Researcher: What is the target, and where does the binder sit on it?

Modeller: It is a Tat pathway signal sequence domain protein from Microbacterium esteraromaticum, possibly just one domain of it. The binder, a nanobody, sits against a group of strands and a short acidic loop. Nothing here is measured in a lab: structures and effects alike are computed predictions.

Researcher: These are the sequences, numbered sequentially along each chain rather than by an antibody scheme.

Target: MSENEQTGISRRTVTKAMAWAVPAVAVASTVPFAAASYVPVELTGIACKEPGNPKYYRFQVVITNDNPYPVTVEFDQLDIEGVKRDVDPTSTTVPPNTKRTITIRAGLYGDSANGTATLYYTIDGVQSTAATGFNDLPPTTGGGAGCTLQTFPFQSDVAI

Starting nanobody: EVQLLESGGGLVQAGDSLRLSCAASGRIDSTFPFGWFRQAPGKEREFVAAIKWTNGRTYYADSVKGRFTISRDNAKNTVYLQMNSLKPEDTAIYYCAANSNPGYYNVKDAGSYDYWGQGTQVTVSS

Backbone model:
Amino acid sequence: MSENEQTGISRRTVTKAMAWAVPAVAVASTVPFAAASYVPVELTGIACKEPGNPKYYRFQVVITNDNPYPVTVEFDQLDIEGVKRDVDPTSTTVPPNTKRTITIRAGLYGDSANGTATLYYTIDGVQSTAATGFNDLPPTTGGGAGCTLQTFPFQSDVAI
Amino acid sequence: EVQLLESGGGLVQAGDSLRLSCAASGRIDSTFPFGWFRQAPGKEREFVAAIKWTNGRTYYADSVKGRFTISRDNAKNTVYLQMNSLKPEDTAIYYCAANSNPGYYNVKDAGSYDYWGQGTQVTVSS
């Protein structure tokens, strides 16, 4: 990876040159540049606790695919307060030129309404992380009232 | 600490199949990928295939897609590489590798792997 090269990675520069600009030379692939620049994956900090047995956290994730091709994001694990948990769904494939909001779920085991979450995700073999704080999550009483479809749709796409 | 031991290499003819094994010992974070790399004489080590331990997701170099299959056996703590339709160009020392630093890796980059086996020779004759 080119050291100090901050070039060529923007939403508007999806050209052949960009595909070529990650030369080559086992130059460490450090500006996780392609994945970070072209497909931002963000935890919004909007979360809720759903009741039941088992109980779950839901987190809102926003994925921005500004590429002319579909991109698959693998949701590897969600670390909540130092405990790594499996994630449902395990992946999503975002169409070209699409911003996707999607809900992910992870097990809730004795967990607080406040904390930090770190999502481990993989795009085309490159694992990266996205993190957020969350605060004052509604309690699990009321049958999941804090987990509304308006805030936590299964998925919702906007063309970009 | 992770220790890796490859086995299953040998001399075969073009078109034959061969299965490599990589036995892992020690404690492995469930998010660690395992990879197979190969190195032919005079060439740099190149990516062949990778698998994530916990969910079984796989990745392949274009040159081996459709011919090679990586798999795992959780009970035996072992990763396999099934190599079908072997070609003389597949001749190399094959290395098993494991990553120990989740969250900051590329499965196709040898530099992302911290643990390496000693390698097993695969030779494919014409």

How do they meet?

Modeller: In the binder's CDR2, K52 forms salt bridges with target E74 and D76, while R57 and Y59 also engage E74. CDR3 runs along target G125, V126 and Q127, partly through backbone hydrogen bonds.

Researcher: Binder K108, in CDR3, makes a salt bridge with target D124. What does K108R do?

Modeller: The modelled interface improves, and this mutant becomes the current lead. Arginine keeps the salt bridge and adds a hydrogen bond to the D124 backbone. The pose shifts, and binder N55 gains a hydrogen bond to target E74. Arginine's branched tip probably helps by engaging both parts of D124 at once.

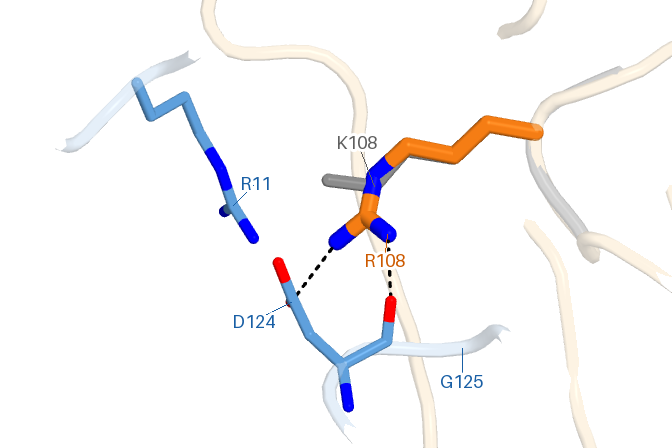
K108R near target R11, D124 and G125, with the old side chain gray, the new one orange and target residues blue. Only one of the repeated predictions is pictured each time, with dashes for its possible hydrogen bonds; the text counts only contacts that most of the models share.

Researcher: What about F32W, P33A, G103P and Y104R together? Binder F32 and P33, in CDR1, have no stable target contacts. In CDR3, the G103 backbone hydrogen-bonds to target Q127, and Y104 lies against target S128 and bonds to T129.

Modeller: The combination is predicted to stabilize the complex greatly, so all four carry forward. W32 and A33 still make no lasting contact, P103 keeps the backbone bond, and R104 only grazes Q127 and S128. In the shifted pose, binder N101 bonds to target Q77 and Q127, and binder K52 to Q127, while K52 and N55 let go of E74. Proline may stiffen CDR3 usefully, but this mutant alone cannot apportion the credit.

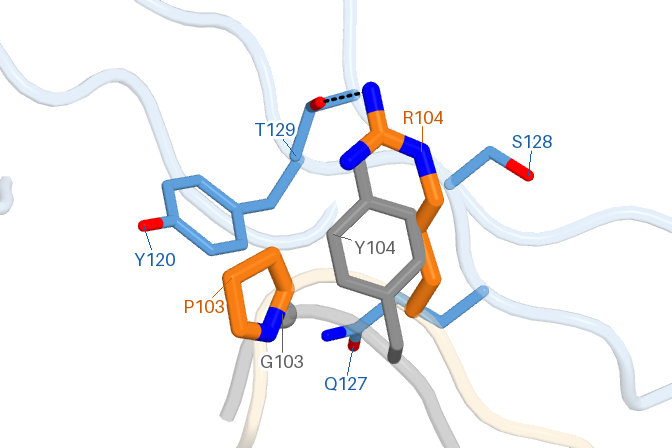
G103P and Y104R beside target Y120, Q127, S128 and T129.

Researcher: Binder T54, in CDR2, just brushes target Q77 and D86. How does T54A fare?

Modeller: It is expected to help, and joins the current lead. The pose shifts, and alanine has no persistent target contact. A smaller side chain might let its neighbours settle, but the contacts do not explain the gain.

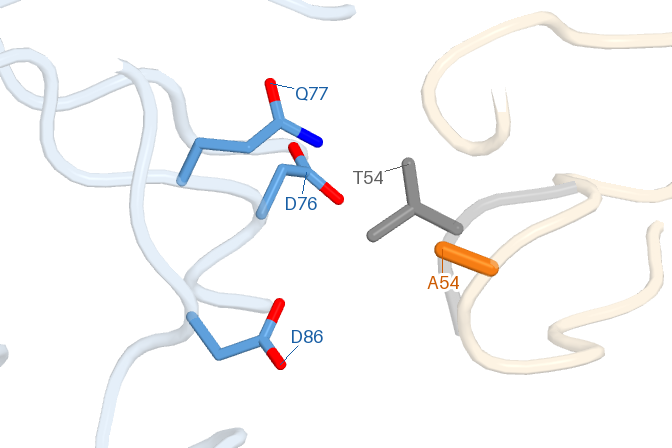
T54A near target D76, Q77 and D86.

Researcher: Binder P103 bonds to target Q127 through its backbone. What if P103G restores the glycine?

Modeller: The modelled interface deteriorates sharply. Glycine keeps that bond, but the pose moves. Binder T31 and N101 lose their contacts with target Q77, and binder K52 stops packing against target D76, though some new contacts appear. This isolates the proline's value in the current lead, which probably lies in restricting the loop's shape.

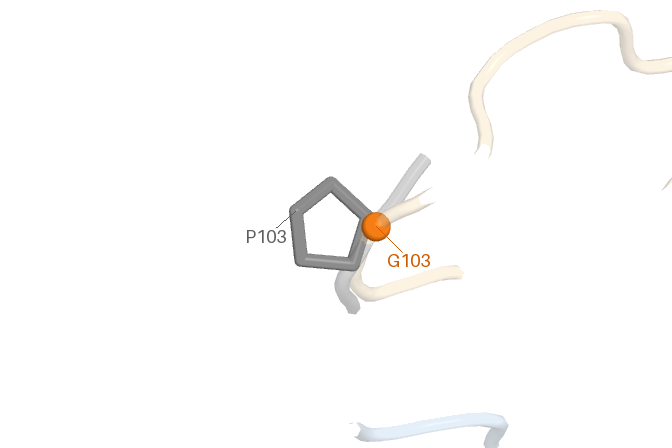
P103G, with no target residue close enough to be drawn.

Researcher: Binder Y59 hydrogen-bonds to target E74 and nestles against E74, T122 and G125. What comes of Y59M?

Modeller: It is predicted to destabilize the complex, so tyrosine stays. Methionine rests against target D124 instead. It has neither a hydroxyl for the carboxylate nor a flat ring to span that patch, which likely accounts for the loss.

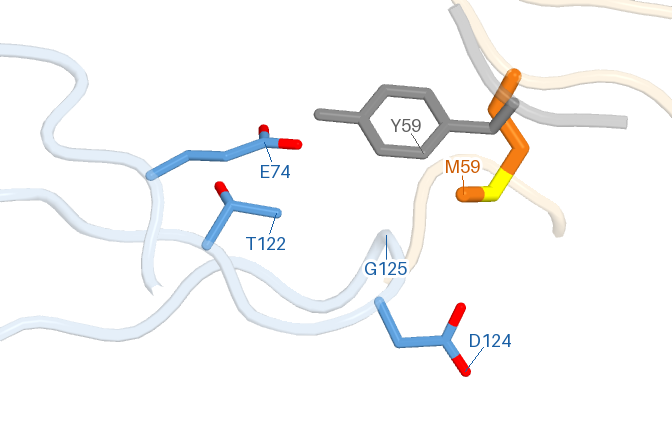
Y59M among target E74, T122, D124 and G125.

Researcher: Take R57Y, R104F, Y105R and N106G. In the current lead, binder R57 leans on target E74, R104 bonds to target T129, and N106 touches target V126. Binder Y105 pairs its backbone with target Q127 and also packs against it.

Modeller: Together they are expected to hurt badly. No reliable pose emerges, so there are no new contacts to read. Three consecutive CDR3 residues change, which may disrupt the loop's fit along the target strand, but no single substitution can be blamed.

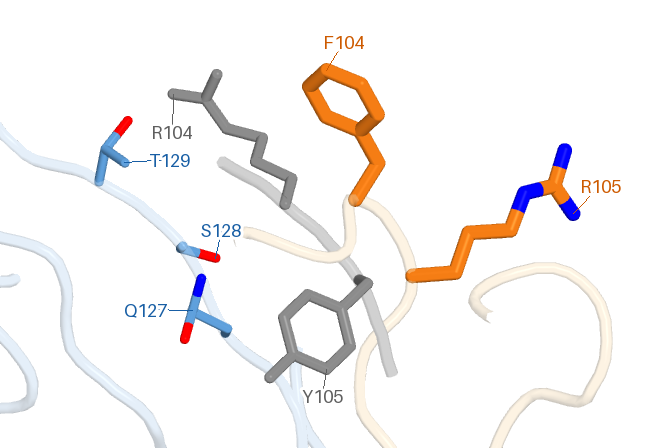
Y105R and R104F overlaid on the earlier pose, beside target Q127, S128 and T129.

Researcher: Binder K52 packs and forms a salt bridge with target D76, and hydrogen-bonds to T122 and Q127. What happens with K52D?

Modeller: The complex is predicted to be strongly destabilized, and the binder cannot be placed with confidence. Aspartate is probably too short to reach those partners, and it would bring negative charge toward an already acidic patch.

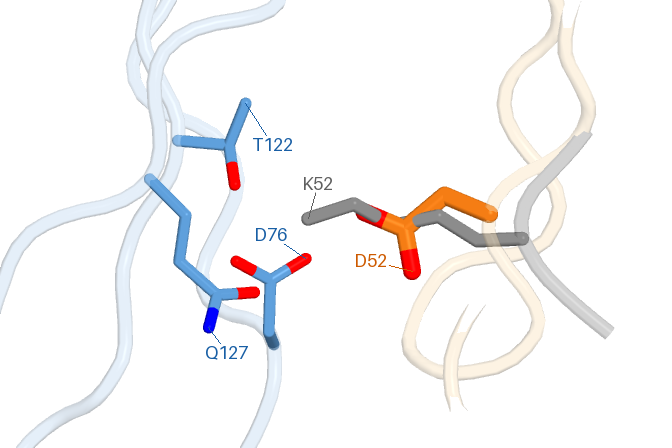
K52D overlaid on the earlier pose, with target D76, T122 and Q127.

Researcher: And K52Q, R104T, Y105T and R108V? Those binder residues contact target D76, T122 and Q127 through K52, T129 through R104, Q127 through Y105, and D124 through R108.

Modeller: The modelled interface deteriorates severely, leaving the pose uncertain. The mutant gives up the charges behind the salt bridges to D76 and D124, along with the tyrosine ring. Any of these losses could contribute.

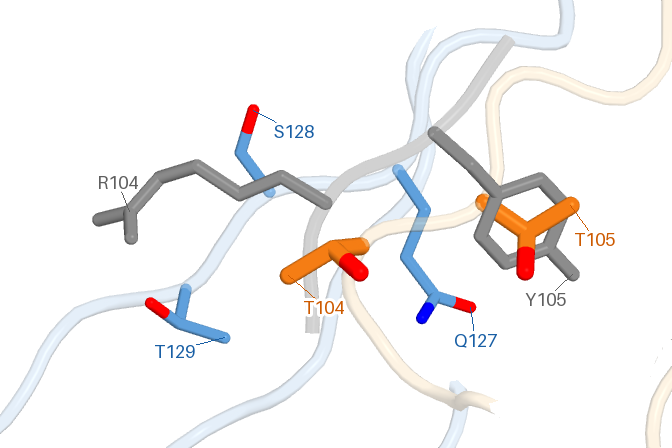
R104T and Y105T overlaid on the earlier pose, near target Q127, S128 and T129.

Researcher: Consider P102N, P103E, R104T and Y105D, all in CDR3. Both binder prolines and Y105 make backbone bonds to target Q127, while R104 reaches target T129.

Modeller: This set is expected to hurt a great deal, and it yields no trustworthy pose. Removing two prolines may loosen the loop, and two added acids may suit this acidic surface poorly, though the effects cannot be separated.

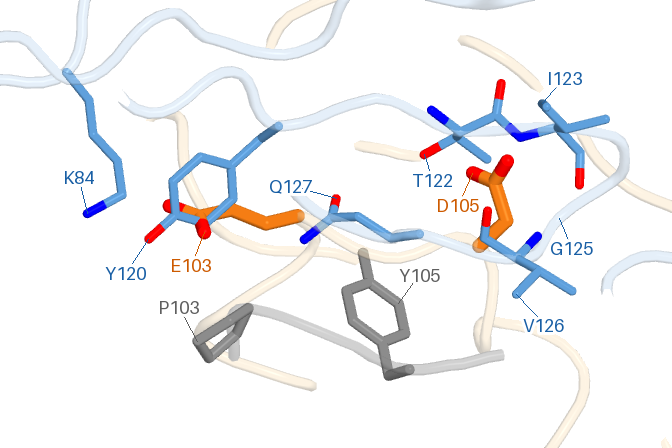
P103E and Y105D overlaid on the earlier pose, near target K84, Y120, T122 and Q127.

Researcher: What about Y105R alone, replacing the binder ring that lies against target Q127?

Modeller: The prediction is a large destabilization. Arginine keeps the backbone pairing with Q127 but not the packing. As the pose shifts, binder K52 loses its bond to Q127 and its packing on D76, while CDR1 rearranges around target Q77 and Y120. Backbone pairing alone seems insufficient here.

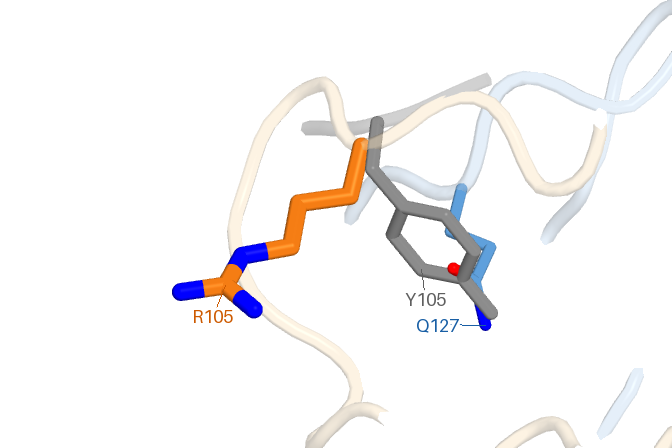
Y105R beside target Q127.

Researcher: Binder R108 holds both the side chain and the backbone of target D124. What does R108G do?

Modeller: It is expected to hurt, so the current lead keeps arginine. The pose moves, and glycine makes no lasting target contact. Losing the salt bridge and hydrogen bond is the likely cause, consistent with arginine's advantage over lysine.

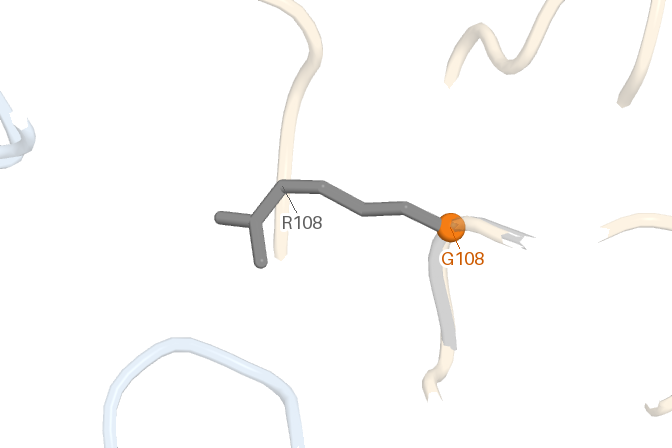
R108G, with no target residue near enough to be shown.

Researcher: Y105H puts a different ring where the binder's tyrosine meets target Q127. How does that turn out?

Modeller: The modelled interface deteriorates greatly, and no dependable pose remains. Histidine is smaller and lacks the phenolic hydroxyl, so aromatic character alone apparently does not reproduce tyrosine's fit.

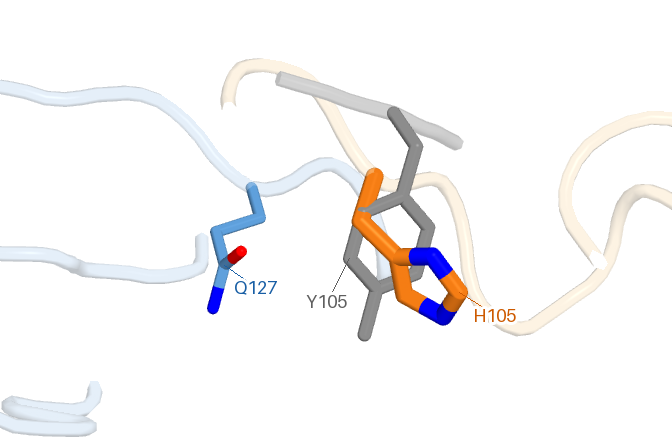
Y105H next to target Q127.

Researcher: What of R57F, Y105I, N106W and R108S? Those binder positions currently touch target E74, Q127, V126 and D124, respectively.

Modeller: They are predicted to destabilize the complex heavily, and the binder adopts a different pose. Binder F57 lies against target D76 and Q77, and binder I105 skims target D86. Binder W106 packs among target Y56, D86, D88, A106 and G107, and binder S108 meets target L108. These contacts apparently cannot replace the original CDR3 fit, though the responsible substitution is unclear.

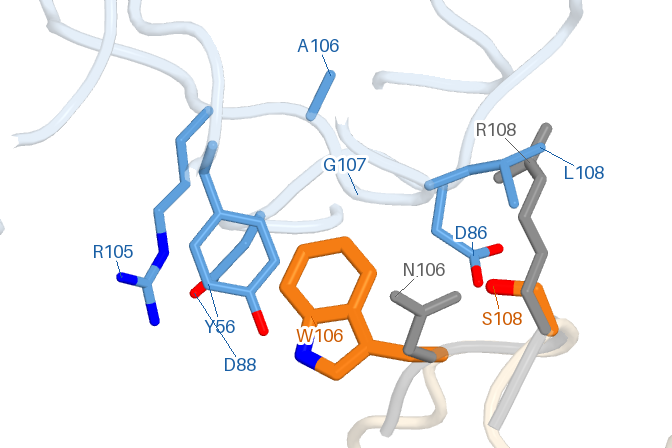
N106W and R108S near target Y56, D86, D88, A106, G107 and L108.

Researcher: Back at binder P103, with its backbone bond to target Q127, what does P103N do?

Modeller: It is expected to hurt substantially. Asparagine only brushes target Y120, Q127, S128 and T129. The shifted pose adds some contacts, but binder N101 loses its bonds to target Q77 and Q127, and binder T31 leaves Q77. As with glycine, a more flexible loop may position N101 less well.

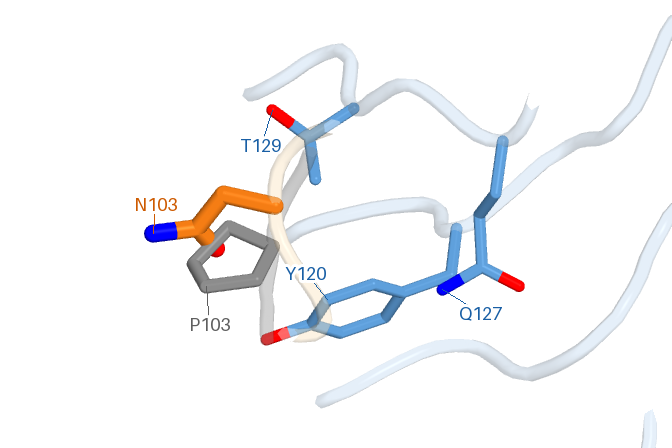
P103N near target Y120, Q127 and T129.

Researcher: And Y105Q, an amide in place of the binder ring that packs against target Q127?

Modeller: The modelled interface deteriorates markedly. Glutamine retains backbone bonding to Q127 but loses the packing. The pose shifts, binder P102 and P103 lose their bonds to Q127, and binder N101 releases target Q77. New CDR1 contacts, including a salt bridge from binder D29 to target K84, do not compensate. With arginine and histidine, this suggests that tyrosine's particular size and shape seat the loop.

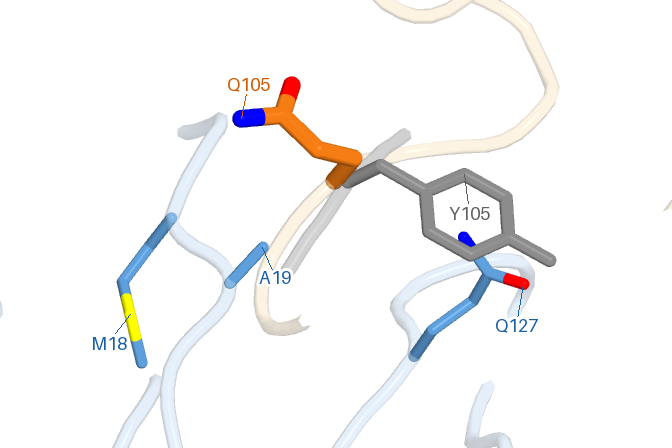
Y105Q with target M18, A19 and Q127.

Researcher: Which design is best overall?

Modeller: The one carrying F32W, P33A, T54A, G103P, Y104R and K108R. Its modelled interface is much better than the starting one and is predicted with confidence.

Final nanobody: EVQLLESGGGLVQAGDSLRLSCAASGRIDSTWAFGWFRQAPGKEREFVAAIKWANGRTYYADSVKGRFTISRDNAKNTVYLQMNSLKPEDTAIYYCAANSNPPRYNVRDAGSYDYWGQGTQVTVSS

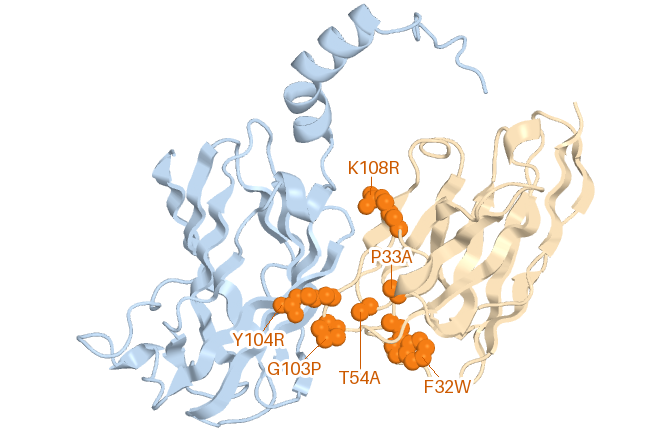
The whole final complex, with the target pale blue, the binder pale orange and side chains that differ from the start as orange spheres.

Researcher: So what does this target want from a binder?

Modeller: The predictions favor a CDR3 that pairs its backbone with target G125 and Q127, with proline at binder position 103 and tyrosine at 105, and with N101 bonding to target Q77 and Q127. They favor positive side chains facing the target's acids: lysine at binder 52 for D76, and arginine at 108 for D124. Tyrosine at binder 59 suits target E74, and alanine is preferred to threonine at 54. Binder W32, A33 and R104 are supported only as part of a group. The predictions disfavor an acid at 52, glycine or asparagine at 103, and giving up Y59, Y105 or R108, even when new contacts appear elsewhere.